Biochemist: The target is the molybdopterin synthase sulfur carrier subunit from Bacteroidota: MAIEIVAFGKISEVTGTGLQAEGPDTTEALQQWLHNRYPALQQMRYCIAVNQQIVNSHIPLPDGAQVALLPPFSGG

The starting nanobody, numbered sequentially along its chain, is: QVQLVESGGGLVQPGRSLRLSCAASGYTISKKILAWYRQAPGKQRELVASIFSNGWTVYADSVKGRFTISRDNGKNTVYLQMNSLKPEDTAVYYCNVNLNTYWGQGTQVTVSS

Backbone model:
């Protein structure tokens, strides 16, 4: 299943509203997928939250993972 | 035919509250990601709040603690409770269902003395 992604703040100006990604199976792979598709993100700081948790390390992404891209220091 | 009907917008004084509703017809919102976006004049549309199918809610920093997104699957409706409204919250608010699949027409919220 595709990973559902929403983006906040200036991140959405690069990615647009709402994204789906197929293929990434870790947060590292997702970050690479995003940077390949939206190169401007390489110049930006942002946090990744997966299934209710902000992620500070590389973790597995299950099928159908629910992801939010947040401005830095947006933790909860 | 899918329709999203937003309501609850209006002109209010700072510090007051509004509750926005978005009623869906022709499409079942259960198990779907839902969101509210807003667009102020001269600005790009920004994500305000989202609620995922598992109940996880996420918010823009500018509204955390003041706004609450919720859903009522029985009424096929998504809500945005907006408390402690500020002039910077002035915008057209749009509901969004299933990422970019369906959008409402927008409801105006104006916060002014």
């Amino acid at each position: 299943m595709a990973i559902e992604i929403v983006a906040f703040g200036k991140i959405s100006e690069v990615t647009g509203t709402g994204l789906q990604a197929e293929g990434p199976d870790t947060t590292e792979a997702l970050q690479q997928w995003l940077h390949n598709r939206y190169p401007a993100l390489q110049q930006m700081r942002y946090c990744i939250a997966v299934n209710q948790q902000i992620v500070n390390s590389h973790i597995p992404l299950p099928d159908g993972a629910q992801v939010a891209l947040l401005p830095p220091f947006s933790g909860g | 035919q899918v329709q999203l009907v937003e309501s609850g917008g209006g002109l209010v004084q700072p510090g007051r509250s509004l509750r926005l509703s978005c009623a869906a017809s022709g499409y079942t919102i259960s198990k779907k990601i839902l969101a509210w976006y807003r667009q102020a004049p001269g600005k790009q549309r920004e994500l305000v709040a989202s609620i995922f199918s598992n109940g996880w809610t996420v918010y823009a920093d500018s509204v955390k603690g003041r706004f609450t997104i919720s859903r009522d699957n029985g009424k096929n409706t998504v809500y945005l409770q907006m408390n402690s409204l500020k002039p910077e919250d002035t915008a057209v608010y749009y509901c969004n269902v299933n990422l970019n699949t369906y959008w409402g027409q927008g409801t105006q919220v104006t916060v002014s003395s």

Structural biologist: Nothing here is measured; structures and outcomes alike are computed predictions.

Biochemist: Does the first trial, p.Tyr59Ser/p.Leu99Arg/p.Asn100Phe, give the target a stronger partner than the starting nanobody?

Structural biologist: No, a weaker one is predicted. Originally, the binder's CDR3 Leu99 rests against target Glu4, Gly18 and Gln20, Asn100 hydrogen-bonds to target Thr17 and Gly18, and CDR2 Tyr59 grazes target Phe8. The variant has no reliable placement, and no single mutation can be blamed.

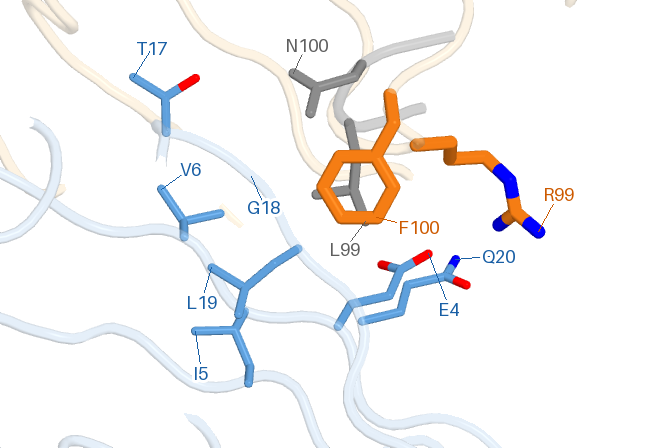
Mutations p.Leu99Arg/p.Asn100Phe, old side chains gray and new ones orange, near target Glu4, Thr17, Gly18 and Gln20 in blue. Only one of the repeated predictions is pictured each time, with dashes for its possible hydrogen bonds; only those that persist from model to model count as bonds in the text.

Biochemist: How does p.Phe52Val/p.Ser53Thr/p.Asn98Thr stack up against the working design, still the starting sequence?

Structural biologist: Behind it in predicted binding. In CDR2, Phe52 lies against target Val6 and Gln66, and Ser53 hydrogen-bonds to that glutamine; CDR3 Asn98 only brushes target Glu4. All three replacements branch close to the backbone, which might strain the loops, but their contacts are uncertain.

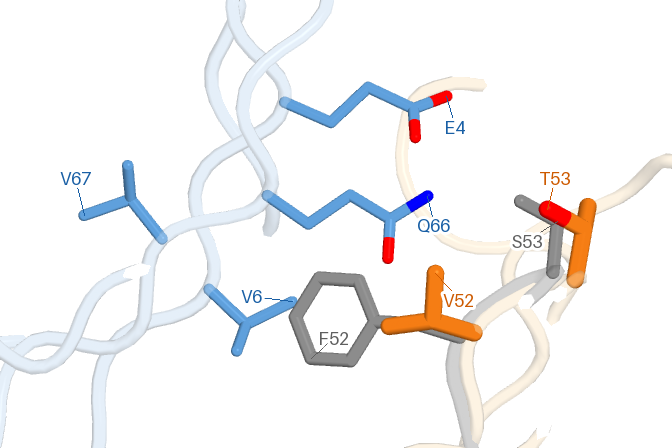
Mutations p.Phe52Val/p.Ser53Thr, overlaid on the earlier pose, near target Val6 and Gln66.

Biochemist: What does p.Phe52Tyr/p.Tyr59Asp/p.Leu99Phe mean for predicted binding?

Structural biologist: Decline. Binder position 52 gains a hydroxyl near target Val6, position 59 a charge near target Phe8, and position 99 a bulky ring. Any could be unwelcome, but without a dependable pose the cause stays open.

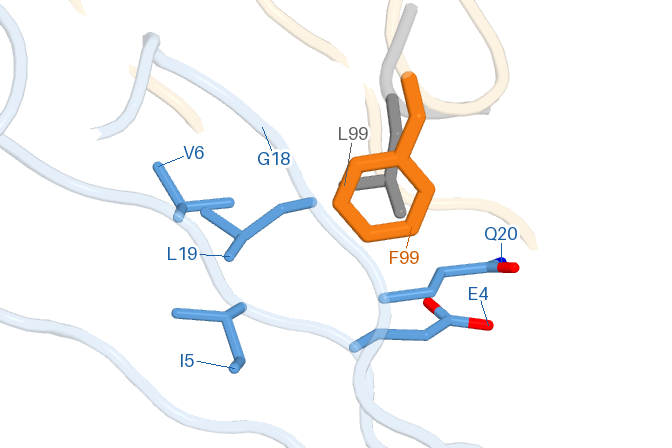
Mutation p.Leu99Phe near target Glu4, Gly18 and Gln20.

Biochemist: Does binding survive p.Phe52Val alone intact?

Structural biologist: No, it is predicted to weaken, and the nanobody's placement becomes uncertain. Valine is hydrophobic too, but probably too short to cover target Val6 and Gln66 as the ring does.

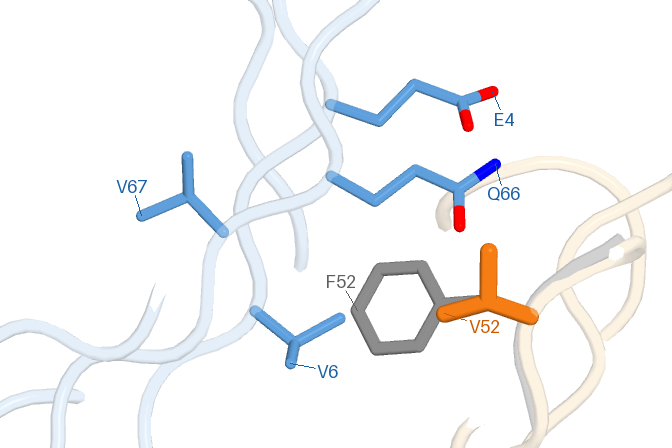
Mutation p.Phe52Val, overlaid on the earlier pose, near target Val6 and Gln66.

Biochemist: Does p.Ile33Val/p.Ser53Phe/p.Val58Leu make the nanobody bind better?

Structural biologist: No, modelled binding is worse. Beforehand, CDR1 Ile33 skims target Glu4 and Val6, and CDR2 Val58 sits against target Phe8. Both change size, while binder position 53 loses the hydroxyl that bonds to target Gln66. No trustworthy pose emerges to separate these effects.

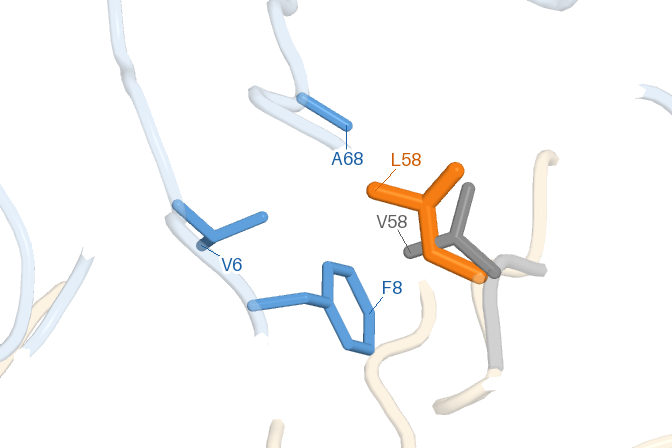
Mutation p.Val58Leu, overlaid on the earlier pose, near target Val6, Phe8 and Ala68.

Biochemist: Does p.Ser53Arg give the target a stronger partner?

Structural biologist: Yes, a stronger one is predicted, and it becomes the working design. Serine simply hydrogen-bonds to target Gln66. Arginine lies along that residue, bonds to it through the backbone, and reaches further to form a salt bridge with target Glu4 and a hydrogen bond to the target's Gly64 backbone. Its length and charged tip plausibly suit this polar patch. Nearby, binder Phe52 adds contact with target Val67, and binder Asn54 switches its hydrogen bond from target Gln66 to Asn51.

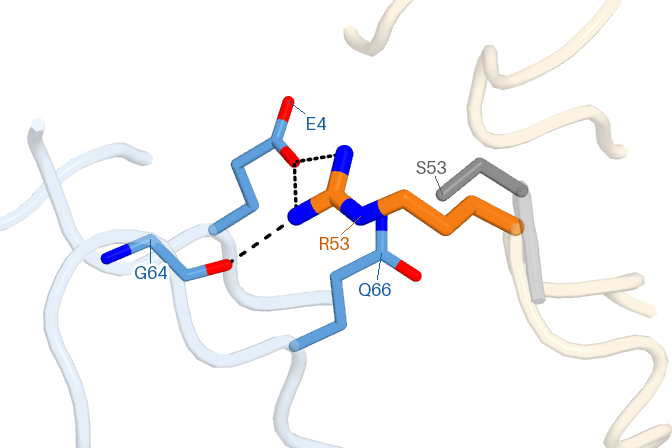
Mutation p.Ser53Arg near target Glu4, Gly64 and Gln66.

Biochemist: How does p.Asn54Ser compare with that working design?

Structural biologist: Roughly level in predicted binding, so asparagine stays. This CDR2 position trades its hydrogen bond to target Asn51 for bonding to target Gln66, while binder Phe52 loses target Val67. The gains and losses may cancel.

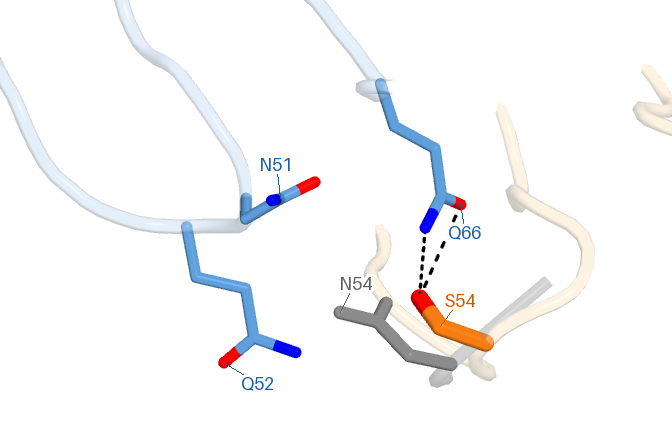
Mutation p.Asn54Ser near target Asn51, Gln52 and Gln66.

Biochemist: Briefly, what is the consequence of p.Arg53Leu?

Structural biologist: A large decline in predicted binding, with no settled pose. Leucine offers hydrocarbon like arginine's stem, but lacks the tip that engages target Glu4 and Gly64, suggesting that packing alone is insufficient here.

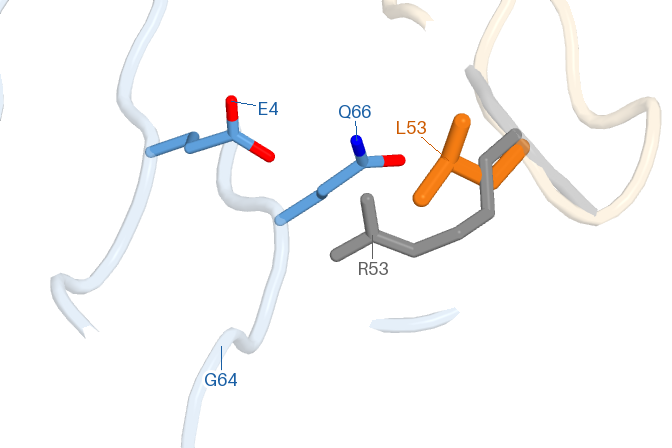
Mutation p.Arg53Leu, overlaid on the earlier pose, near target Glu4, Gly64 and Gln66.

Biochemist: Does binding come through p.Ile33Val/p.Arg53Ser/p.Asn100Pro intact?

Structural biologist: No, it weakens sharply in the prediction, and the new contacts are unclear. The binder gives up arginine's reach and trims the lightly touching Ile33. Proline also restricts CDR3 and cannot reproduce asparagine's bonds to target Thr17 and Gly18. Each mutation's share is unknown.

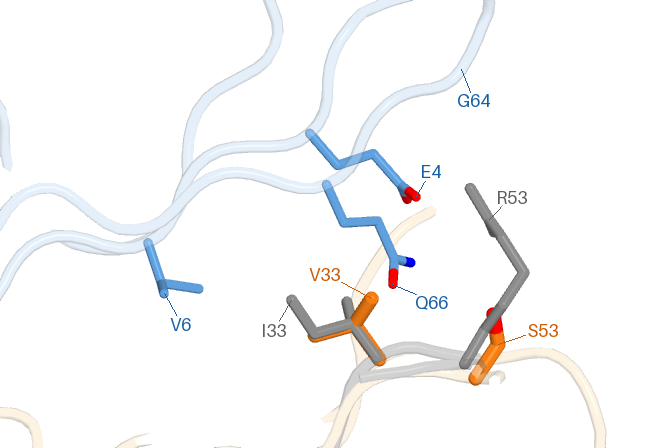
Mutations p.Ile33Val/p.Arg53Ser, overlaid on the earlier pose, near target Glu4, Val6, Gly64 and Gln66.

Biochemist: Quick question: does p.Trp56Tyr improve binding?

Structural biologist: No, computed binding is far worse. CDR2 Trp56 spreads across target Ala49, Val50, Asn51, Gln52 and Ala68; tyrosine retains only Asn51 and Gln52. Binder Arg53 also loses target Gln66, and Phe52 loses target Val67. New hydrogen bonds, from binder Asn54 to target Gln66 and binder Thr57 to target Gln52, apparently cannot replace the broad indole ring.

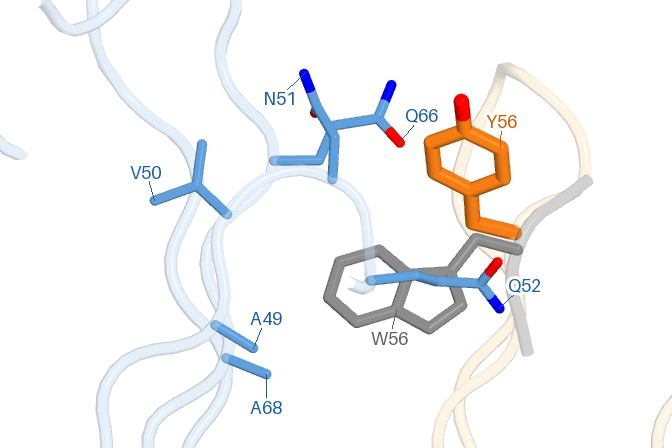
Mutation p.Trp56Tyr near target Ala49, Asn51, Gln52 and Ala68.

Biochemist: Would p.Ser50Phe/p.Phe52Leu/p.Asn98Asp give the target a stronger partner?

Structural biologist: No, a much weaker one is expected. Phenylalanine may crowd the spot where CDR2 Ser50 grazes target Val6 and Phe8, leucine removes the binder's Phe52 ring, and aspartate could repel target Glu4. These remain guesses, since the variant cannot be placed reliably.

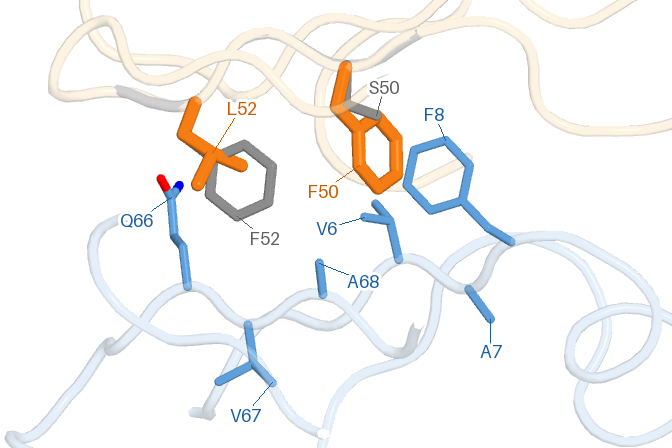
Mutations p.Ser50Phe/p.Phe52Leu, overlaid on the earlier pose, near target Val6, Phe8 and Gln66.

Biochemist: Where does p.Trp56Thr stand against the working design?

Structural biologist: Far behind in predicted binding, with an uncertain pose. Threonine presumably cannot span the target surface around Ala49, Gln52 and Ala68. Together with tyrosine's result, this suggests the position needs tryptophan's breadth.

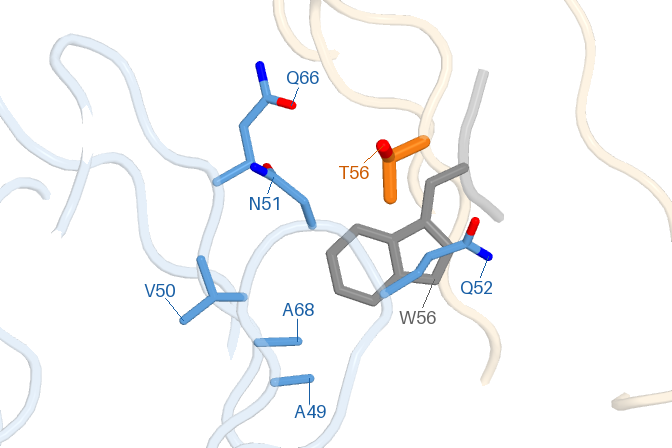
Mutation p.Trp56Thr near target Ala49, Gln52 and Ala68.

Biochemist: Give me a verdict on the predicted effect of p.Lys31Gln/p.Tyr59Thr/p.Asn100Leu.

Structural biologist: Improvement. All three join Arg53 in the working design. In CDR1, Gln31 brushes target Gln66 where lysine has no steady contact, and binder position 59 still grazes target Phe8. Leu100 exchanges asparagine's hydrogen bonds for packing against target Gly18, whose lack of a side chain may let leucine approach closely.

Target Thr17 now hydrogen-bonds to framework Tyr37 and meets framework Leu47, though binder Leu47, Val58 and Leu99 lose target Val6, Ala68 and Gly18, respectively. The credit belongs to the combination.

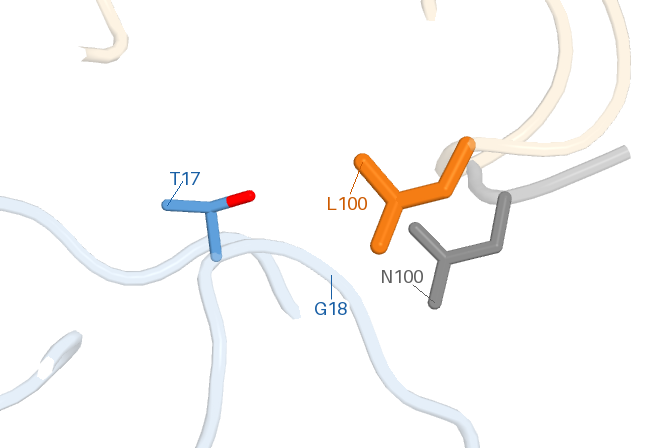
Mutation p.Asn100Leu near target Thr17 and Gly18.

Biochemist: Does binding survive p.Asn54Ser/p.Asn98Ala/p.Leu99Val intact?

Structural biologist: No, it is predicted to weaken. Binder position 54 loses its light touch on target Asn51 and Gln52, and position 98 shifts from grazing target Glu4 to grazing Val6 and Gly18. Val99 keeps target Gln20 but swaps Glu4 for Leu19. The binder's Arg53 salt bridge and Leu100 packing also disappear, which may contribute.

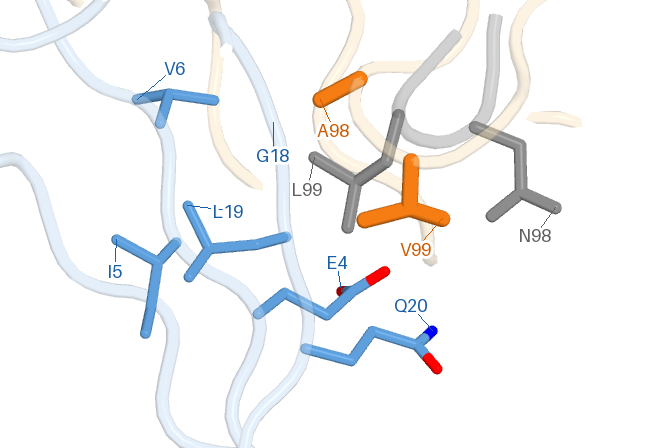
Mutations p.Asn98Ala/p.Leu99Val near target Glu4, Gly18, Leu19 and Gln20.

Biochemist: Does p.Arg53Asn make it bind better?

Structural biologist: No, modelled binding is much worse, and no convincing pose remains. Asparagine can hydrogen-bond, but is uncharged and probably too short to lie along target Gln66 while reaching Gly64 and Glu4.

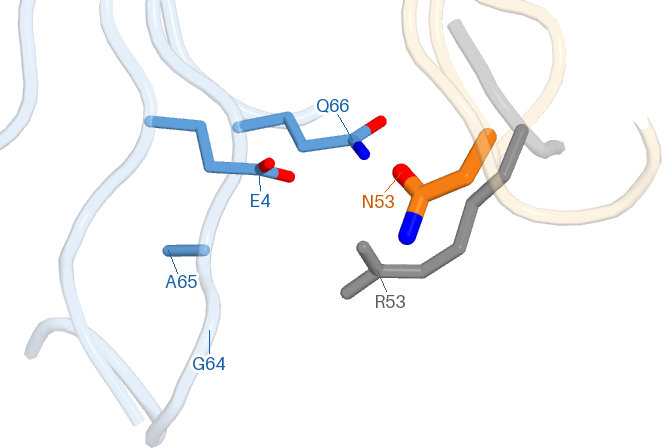
Mutation p.Arg53Asn, overlaid on the earlier pose, near target Glu4, Gly64 and Gln66.

Biochemist: Does p.Leu34Ala/p.Asn98Ala/p.Leu99Val give the target a stronger partner than the working design?

Structural biologist: Yes, a stronger one is predicted, and all three are kept. Binder Ala98 and Val99 now form backbone hydrogen bonds to target Gln20, which binder Thr101 also bonds. Val99 retains leucine's contacts with target Glu4 and Gln20 and adds Gly18 and Leu19. Target Glu4 loses its salt bridge to binder Arg53, but gains packing from binder Lys32 and a backbone hydrogen bond from Ile33.

The same CDR3 pair fares worse alongside p.Asn54Ser, so context matters. CDR1 position 34 has no steady target contact before or after; shrinking it might let the loops settle differently, but contacts alone cannot explain its role.

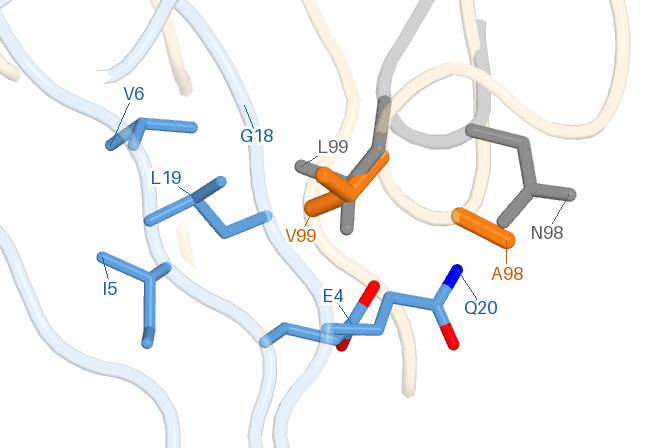
Mutations p.Asn98Ala/p.Leu99Val near target Glu4, Gly18, Leu19 and Gln20.

Biochemist: Which design is best overall?

Structural biologist: That one, predicted to bind far better than the start. It carries p.Lys31Gln/p.Leu34Ala/p.Ser53Arg/p.Tyr59Thr/p.Asn98Ala/p.Leu99Val/p.Asn100Leu, giving: QVQLVESGGGLVQPGRSLRLSCAASGYTISQKIAAWYRQAPGKQRELVASIFRNGWTVTADSVKGRFTISRDNGKNTVYLQMNSLKPEDTAVYYCNVAVLTYWGQGTQVTVSS

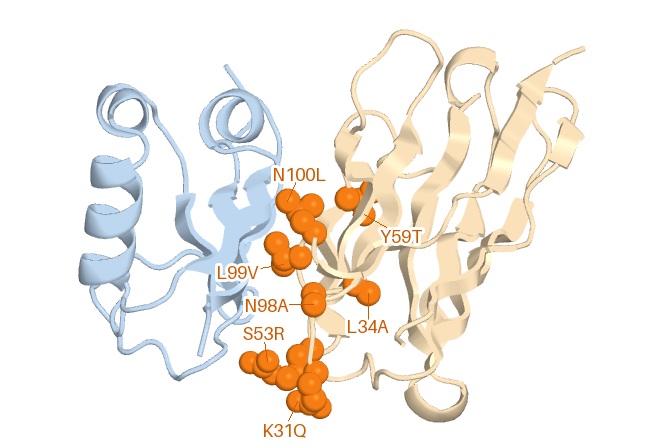
The whole final complex, target pale blue and binder pale orange, with side chains that differ from the start as orange spheres.

Biochemist: What does this target want from a binder?

Structural biologist: The predictions most clearly favor three large CDR2 side chains: Phe52's ring over target Val6, Gln66 and Val67; Arg53's long reach along target Gln66 to the Gly64 backbone; and Trp56's broad face on target Ala49, Gln52 and Ala68. Arginine's salt bridge appears dispensable once CDR1 engages target Glu4. Around them, binder Leu47, Val58 and Ala60 give target Phe8 nonpolar cover, while binder Tyr37 bonds to target Thr17.

In CDR3, they favor aliphatic Ala98, Val99 and Leu100 along the target strand from Gly18 to Gln20, with backbone hydrogen bonding, though that evidence comes only from combinations. They argue against shrinking binder Phe52 or Trp56, or replacing Arg53 with something shorter, whether hydrophobic or polar.